Client: The target is the core-binding (CB) domain of the integrase from a Mycobacterium phage.

Target sequence: ITVEEYTKKWIAERDLAGGTKDLYSTHARKRIYPVLGDTPVAEMTPALVRAWWAGMGKQYPTARRHAYNVLRAVMNTAV

Starting minibinder sequence: SEEEREKEKKRIVKETRKEMDKLKAKMKKKGVSDEKIERLELKIGALEGLREDSPDESIRELRSLSKHHLGIARRILAGA

This is the structural model for those sequences.
């Protein structure tokens, strides 16, 4: 299962308000999937996350941190 | 030395870019979607950004990231 497939399932299964799910889906679509979405969950490494983080740049620090928080929450459930 | 390490890091990134460009060209010929090809460009951009923003990133980690990104690209090409 890829990060994109797992994250979509994870968001759908959360007991969260619909607006919150939309926000998480937007962060994932814009910021997680382009770099990490094709990666199998089993192949995720700290180095890959660091490269992803660095590649986003510093132009939108709040959005960057939100995307990281979403990724961290998703990856914690995949362990 | 640090100069030798920095030279090797630049070489890894440059070679990864070169190989990725070859794979992307083959994907275009096989009709792989523009979206998948664009995502590969973003992966290489992230690798280049890591070298600039984290100058102490280890050579081992850069080699691992290079292998991973090229592996994803090769799997996409094999499925086309």
């Amino acid at each position: 299962i890829t990060v994109e497939e797992y994250t979509k399932k994870w968001i759908a299964e959360r007991d969260l308000a619909g607006g919150t799910k939309d926000l998480y889906s937007t962060h994932a679509r814009k910021r997680i999937y382009p770099v990490l979405g094709d990666t199998p969950v089993a192949e995720m490494t700290p180095a890959l996350v660091r490269a992803w983080w660095a590649g986003m740049g510093k132009q939108y620090p709040t959005a960057r941190r939100h995307a990281y928080n979403v990724l961290r929450a998703v990856m914690n459930t995949a362990v | 030395s640090e100069e030798e390490r920095e030279k090797e890091k630049k070489r890894i990134v440059k070679e990864t870019r070169k190989e990725m460009d070859k794979l992307k060209a083959k994907m275009k010929k096989k009709g792989v979607s523009d979206e998948k090809i664009e995502r590969l460009e973003l992966k290489i951009g992230a690798l280049e950004g890591l070298r600039e923003d984290s100058p102490d990133e280890s050579i081992r980690e850069l080699r691992s990231l290079s292998k991973h990104h090229l592996g994803i690209a090769r799997r996409i090409l094999a499925g086309a």

Consultant: All structures and effects on binding described here are computed predictions, not laboratory measurements.

Client: What does p.His68Arg do in the binder's third helix?

Consultant: Predicted affinity decreases, so the starting design remains the baseline, the best design so far. Neither version can be placed on the target with confidence, which leaves no reliable contacts to explain the decrease.

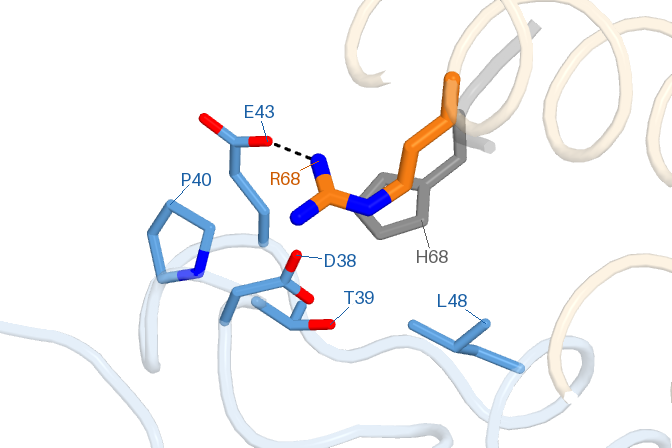
The p.His68Arg substitution, with the old side chain in gray, the new one in orange, and target residues Asp38, Thr39, Pro40, Glu43 and Leu48 in blue. Throughout, dashed lines are the polar contacts of just the one model drawn; a bond that most other predictions lack is treated as absent in the text.

Client: And p.Glu61Trp, in the same helix?

Consultant: It is predicted to be deleterious, and Glu61 stays. A large aromatic ring replaces a negative charge, but the binder's position is uncertain before and after, so the structural cause is unknown.

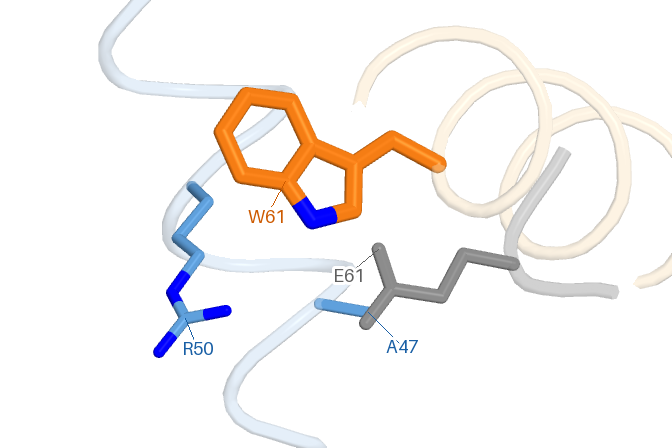
The p.Glu61Trp substitution with target residues Ala47 and Arg50.

Client: How does p.Arg39Phe fare in the second helix?

Consultant: Predicted affinity falls below that of the starting design, which remains the baseline. The mutant trades a flexible, positive side chain for a hydrophobic ring. Again, neither version docks convincingly enough to link the result to a contact.

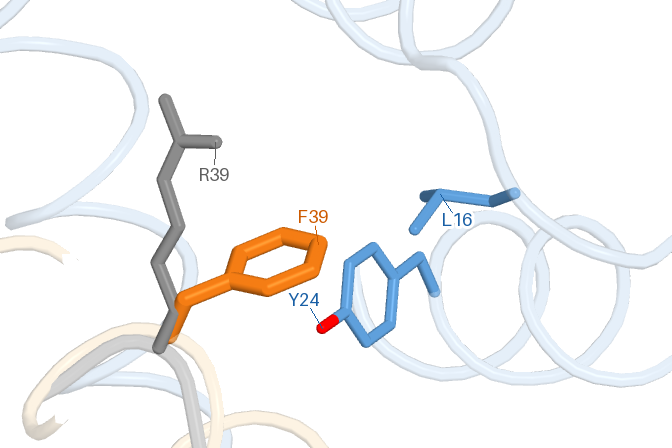
The p.Arg39Phe substitution, with the old binder overlaid on the new pose, and target residues Leu16 and Tyr24.

Client: What about p.His69Tyr in the third helix?

Consultant: Predicted affinity increases greatly, and this mutant becomes the baseline. With His69 the binder has no well-defined placement; now it has one, with Tyr69 resting against the target's Leu48. Tyrosine's larger ring plausibly covers that hydrophobic side chain better than the polar imidazole can, helping to seat the helix.

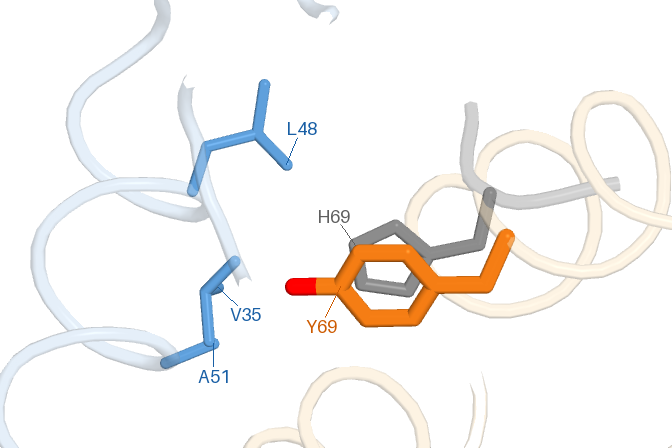
The p.His69Tyr substitution with target residues Val35, Leu48 and Ala51.

Client: With Tyr69 in the binder, what does p.Arg39Glu do?

Consultant: It is predicted to be strongly deleterious and is dropped. In the baseline, the binder's Arg39 forms a salt bridge with target Glu4 and lies against target Pro34. With glutamate there, the docking becomes uncertain again. The likely reason is that reversing the charge turns attraction to Glu4 into repulsion. The earlier phenylalanine result also fits a preference for arginine.

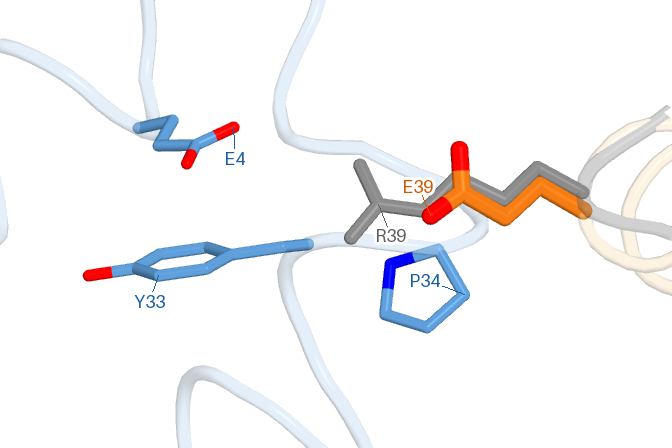
The p.Arg39Glu substitution with target residues Glu4, Tyr33 and Pro34.

Client: What happens with p.Glu57Val, in the loop between the second and third helices?

Consultant: Predicted affinity increases sharply, so Val57 joins Tyr69 in the baseline. The binder's Glu57 forms a salt bridge with target Arg50, whereas valine only grazes that residue. However, the binder's Asp56 takes over the bridge, while its Glu61 gains contact with target Ala47 and its Leu65 with target Ala51. Binder Asp53 loses contact with target Ala54. The benefit seems to come from how the loop and third helix settle around a compact residue, more than from anything valine touches.

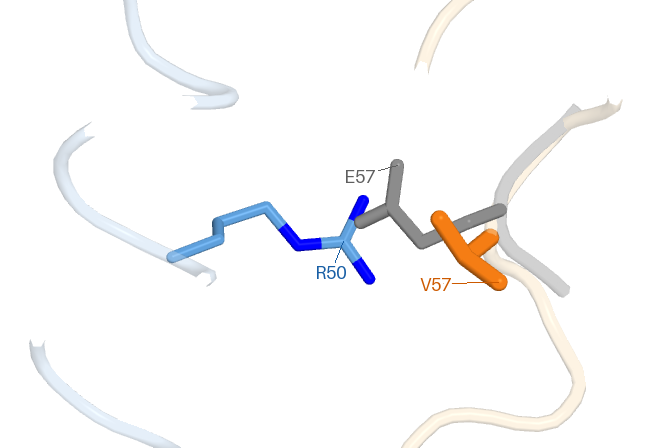
The p.Glu57Val substitution with target residue Arg50.

Client: How does p.His68Phe compare with that baseline?

Consultant: It is predicted to be neutral, so His68 is retained. The histidine hydrogen-bonds to target Thr39 and sits against both Thr39 and Leu48. Phenylalanine keeps that packing but cannot form the hydrogen bond, and the binder's Ile72 loses touch with target Asp38. A more hydrophobic ring may offset those losses. Given the earlier arginine result, ring shape could matter more here than the hydrogen bond.

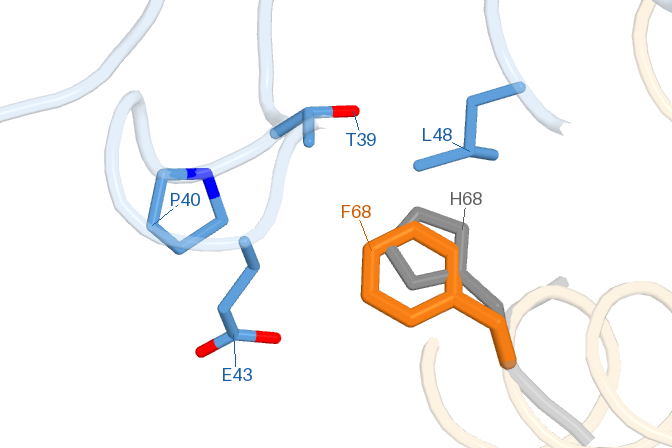
The p.His68Phe substitution with target residues Thr39, Pro40, Glu43 and Leu48.

Client: And p.Gly49Lys in the second helix?

Consultant: This substitution is predicted to be beneficial, and Lys49 is carried forward with Val57 and Tyr69. Glycine hardly reaches target Ala54, while lysine lies across both Ala54 and Gly55. Those small target residues leave room for the hydrocarbon part of a long side chain, which probably explains the gain. Lysine also favors a helix more than glycine does, and this mutant cannot separate the two effects.

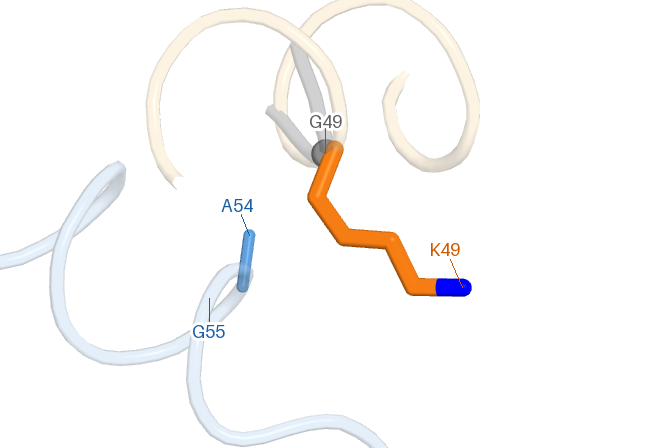
The p.Gly49Lys substitution with target residues Ala54 and Gly55.

Client: What does p.Gly79Ala do, at the end of the third helix?

Consultant: Predicted affinity is essentially unchanged, and the baseline keeps Gly79. Neither residue makes a lasting contact with the target. Alanine generally stabilizes helices, but so near the end of the chain it may have little to add.

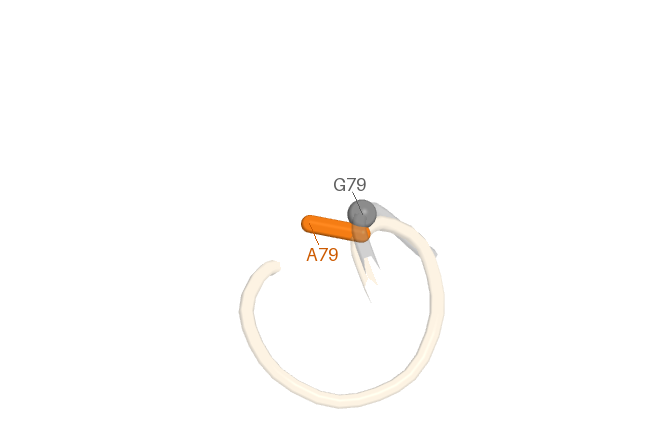
The p.Gly79Ala substitution, with no target residue near enough to be shown.

Client: What about p.Leu65Phe, earlier in that helix?

Consultant: Predicted affinity decreases steeply, so Leu65 stays. Leucine nestles against the target's Ala47, Leu48 and Ala51, and phenylalanine touches the same residues, so the contacts alone do not explain the drop. One possibility is that the larger, rigid ring fits poorly where the binder and target helices come close together.

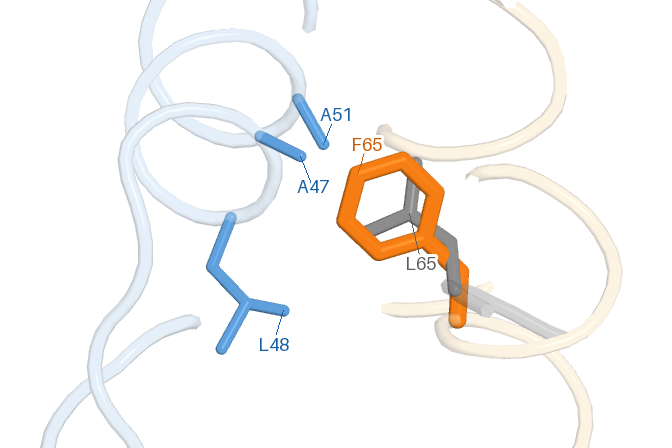
The p.Leu65Phe substitution with target residues Ala47, Leu48 and Ala51.

Client: Back in the binder's loop, how does p.Val57Tyr fare?

Consultant: It is predicted to be highly deleterious, and the baseline keeps Val57. Valine brushes target Arg50, while tyrosine finds no consistent partner. Losing so light a contact hardly accounts for so large an effect. Since both glutamate and tyrosine do much worse than valine, the loop may need a small, branched residue to hold a suitable shape.

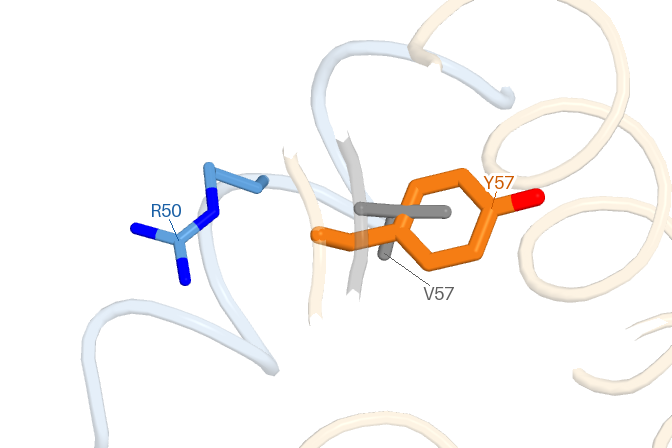
The p.Val57Tyr substitution with target residue Arg50.

Client: What is the outcome for p.Leu65Pro?

Consultant: Predicted affinity stays about level, and the baseline is unchanged. Proline preserves leucine's contacts with target Ala47 and Leu48 but not Ala51. The binder's Ala46 also loses target Ala51, and its Glu61 shifts its packing from target Ala47 to Arg50. Proline usually strains a helix, so its tolerance suggests that being compact and nonpolar counts for a lot at this position.

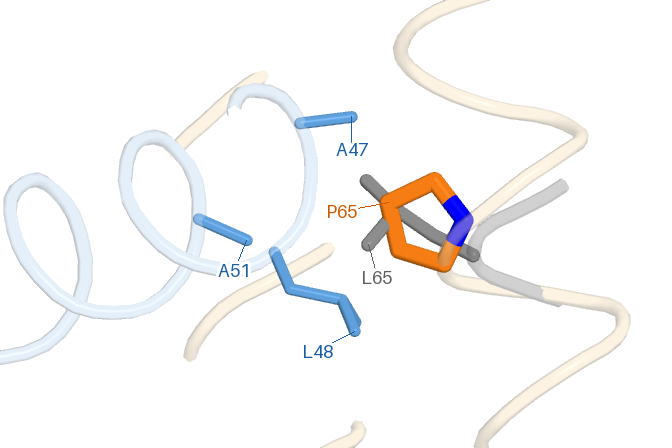
The p.Leu65Pro substitution with target residues Ala47, Leu48 and Ala51.

Client: And p.Leu65Trp?

Consultant: A large decrease in predicted affinity rules it out. Tryptophan still meets target Leu48 and Ala51 but gives up Ala47, and the binder's Leu50 parts from target Ala54. As with phenylalanine, a bulky ring probably keeps the binder from lying snugly along this alanine-rich target helix.

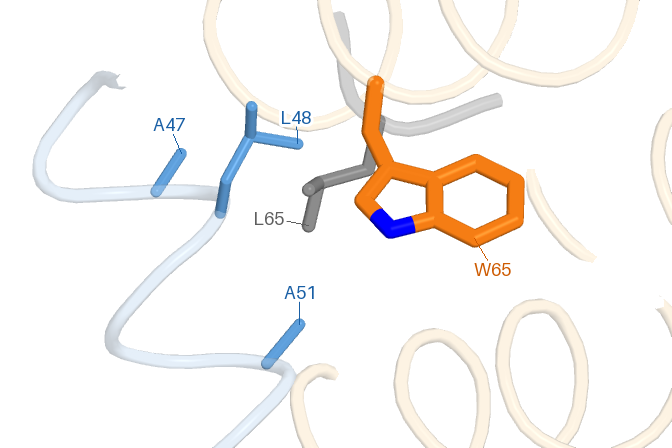
The p.Leu65Trp substitution with target residues Ala47, Leu48 and Ala51.

Client: What does p.Asp56Ile do in the loop?

Consultant: The mutant is predicted to be neutral, so Asp56 remains. Its salt bridge with target Arg50 disappears, and isoleucine makes no stable contact in return. That bridge therefore appears dispensable, perhaps because an exposed ion pair gains little over interacting with water.

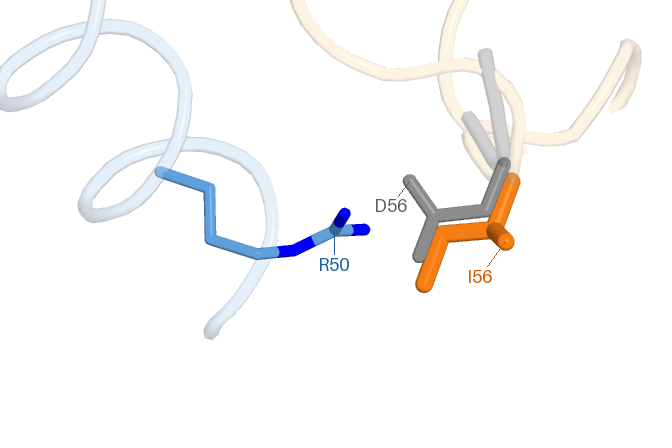
The p.Asp56Ile substitution with target residue Arg50.

Client: How about p.Leu65Arg?

Consultant: Predicted affinity decreases greatly, and Leu65 is kept. Of leucine's target partners, Ala47, Leu48 and Ala51, arginine retains only Leu48, and it adds a hydrogen bond to the backbone of target Glu43. The whole binder shifts: its Lys49 meets target Ala51, its Leu50 meets target Ala47, and its Glu61 hydrogen-bonds to target Thr45. Meanwhile, binder Arg39 loses its salt bridge with target Glu4, and binder Lys43 and Ala46 lose their packing against target Val35 and Ala51, respectively. A long, charged side chain seems ill suited to this nonpolar patch, and the new contacts apparently do not compensate.

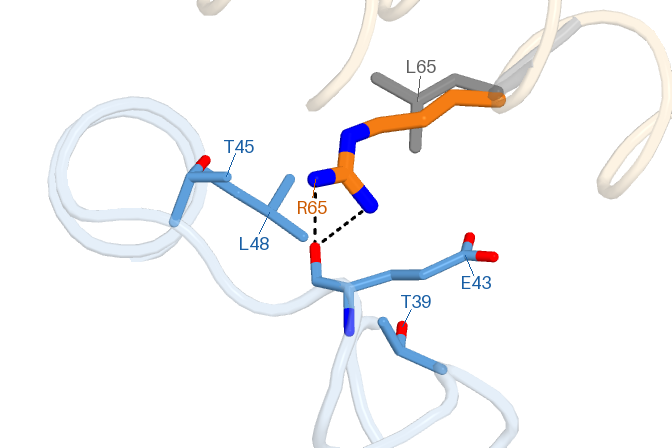
The p.Leu65Arg substitution, with the old binder overlaid on the new pose, and target residues Thr39, Glu43, Thr45 and Leu48.

Client: What happens with p.Asp34Glu, at the start of the second helix?

Consultant: There is no appreciable change in predicted affinity, and the baseline keeps Asp34. Neither side chain engages the target in a sustained way, so lengthening it while preserving the charge presumably leaves the interface alone.

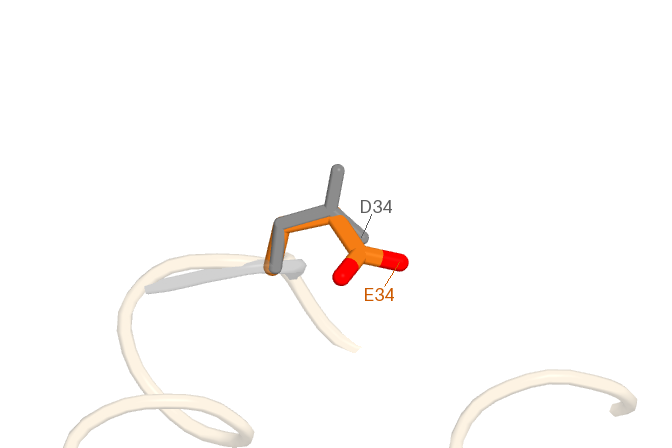
The p.Asp34Glu substitution, with no target residue near enough to be shown.

Client: And p.Ala46Trp, further along that helix?

Consultant: It is predicted to be strongly deleterious, so Ala46 stays. Alanine sits against target Ala51. Tryptophan loses that contact and reaches the target's Val35, Trp52, Gly55 and Met56, while binder Leu42 also picks up target Val35. Touching more residues does not guarantee a better fit: the small methyl group may allow a close approach that the indole ring prevents.

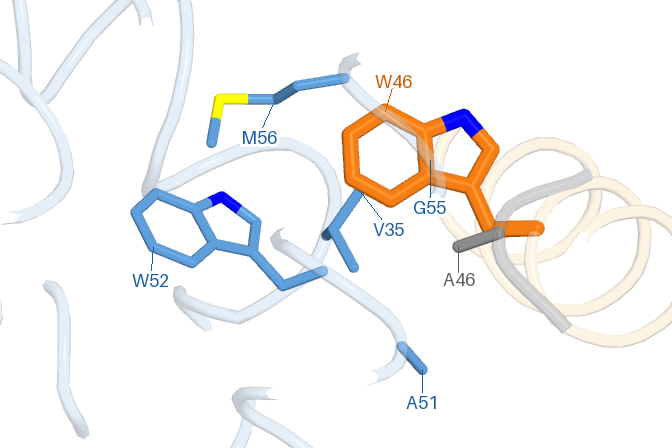
The p.Ala46Trp substitution with target residues Val35, Ala51, Trp52, Gly55 and Met56.

Client: Which design comes out best overall?

Consultant: The one combining p.Gly49Lys, p.Glu57Val and p.His69Tyr. Its predicted affinity is far above that of the starting design, and its interface is modelled with confidence.

Its sequence is: SEEEREKEKKRIVKETRKEMDKLKAKMKKKGVSDEKIERLELKIGALEKLREDSPDVSIRELRSLSKHYLGIARRILAGA

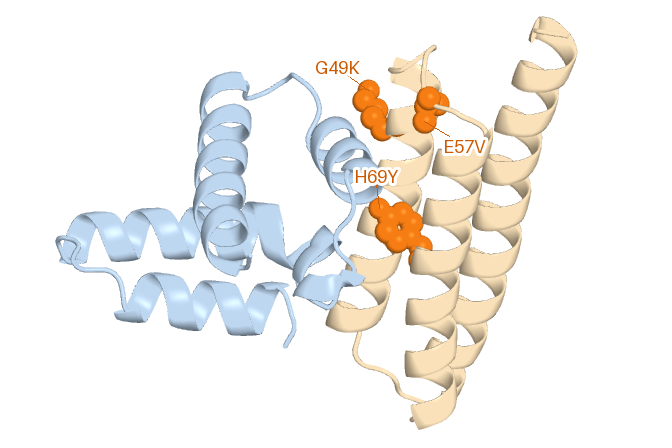
The whole final complex, with the target in pale blue, the binder in pale orange, and the side chains that differ from the start as orange spheres.

Client: So what does this target want from a binder?

Consultant: The predictions favor close, nonpolar packing along the target helix that carries Ala47, Leu48, Ala51, Ala54 and Gly55. On the binder's third helix, that means tyrosine at 69 against target Leu48, a compact nonpolar residue such as leucine at 65, and a histidine or phenylalanine ring at 68. On the second helix, they favor a small residue at 46, facing target Ala51, and a side chain with reach, such as lysine, at 49.

Toward the target's acidic Glu4, they favor the binder's Arg39, which also rests against target Tyr33 and Pro34. In the binder's loop they favor valine at 57, and neither 56 nor 57 needs a salt bridge to target Arg50.

Other modelled contacts are less well explored. Binder Leu42 touches target Pro34, binder Leu50 covers target Arg50, Ala51 and Ala54, and binder Ile72 meets target Asp38. Binder Lys43 pairs with that aspartate and hydrogen-bonds to the backbone of target Pro34, while binder Glu61 pairs with target Arg50.

The binder substitutions that the predictions most strongly disfavor are bulky aromatics at 46, 57 or 65, arginine at 65, and a negative charge at 39.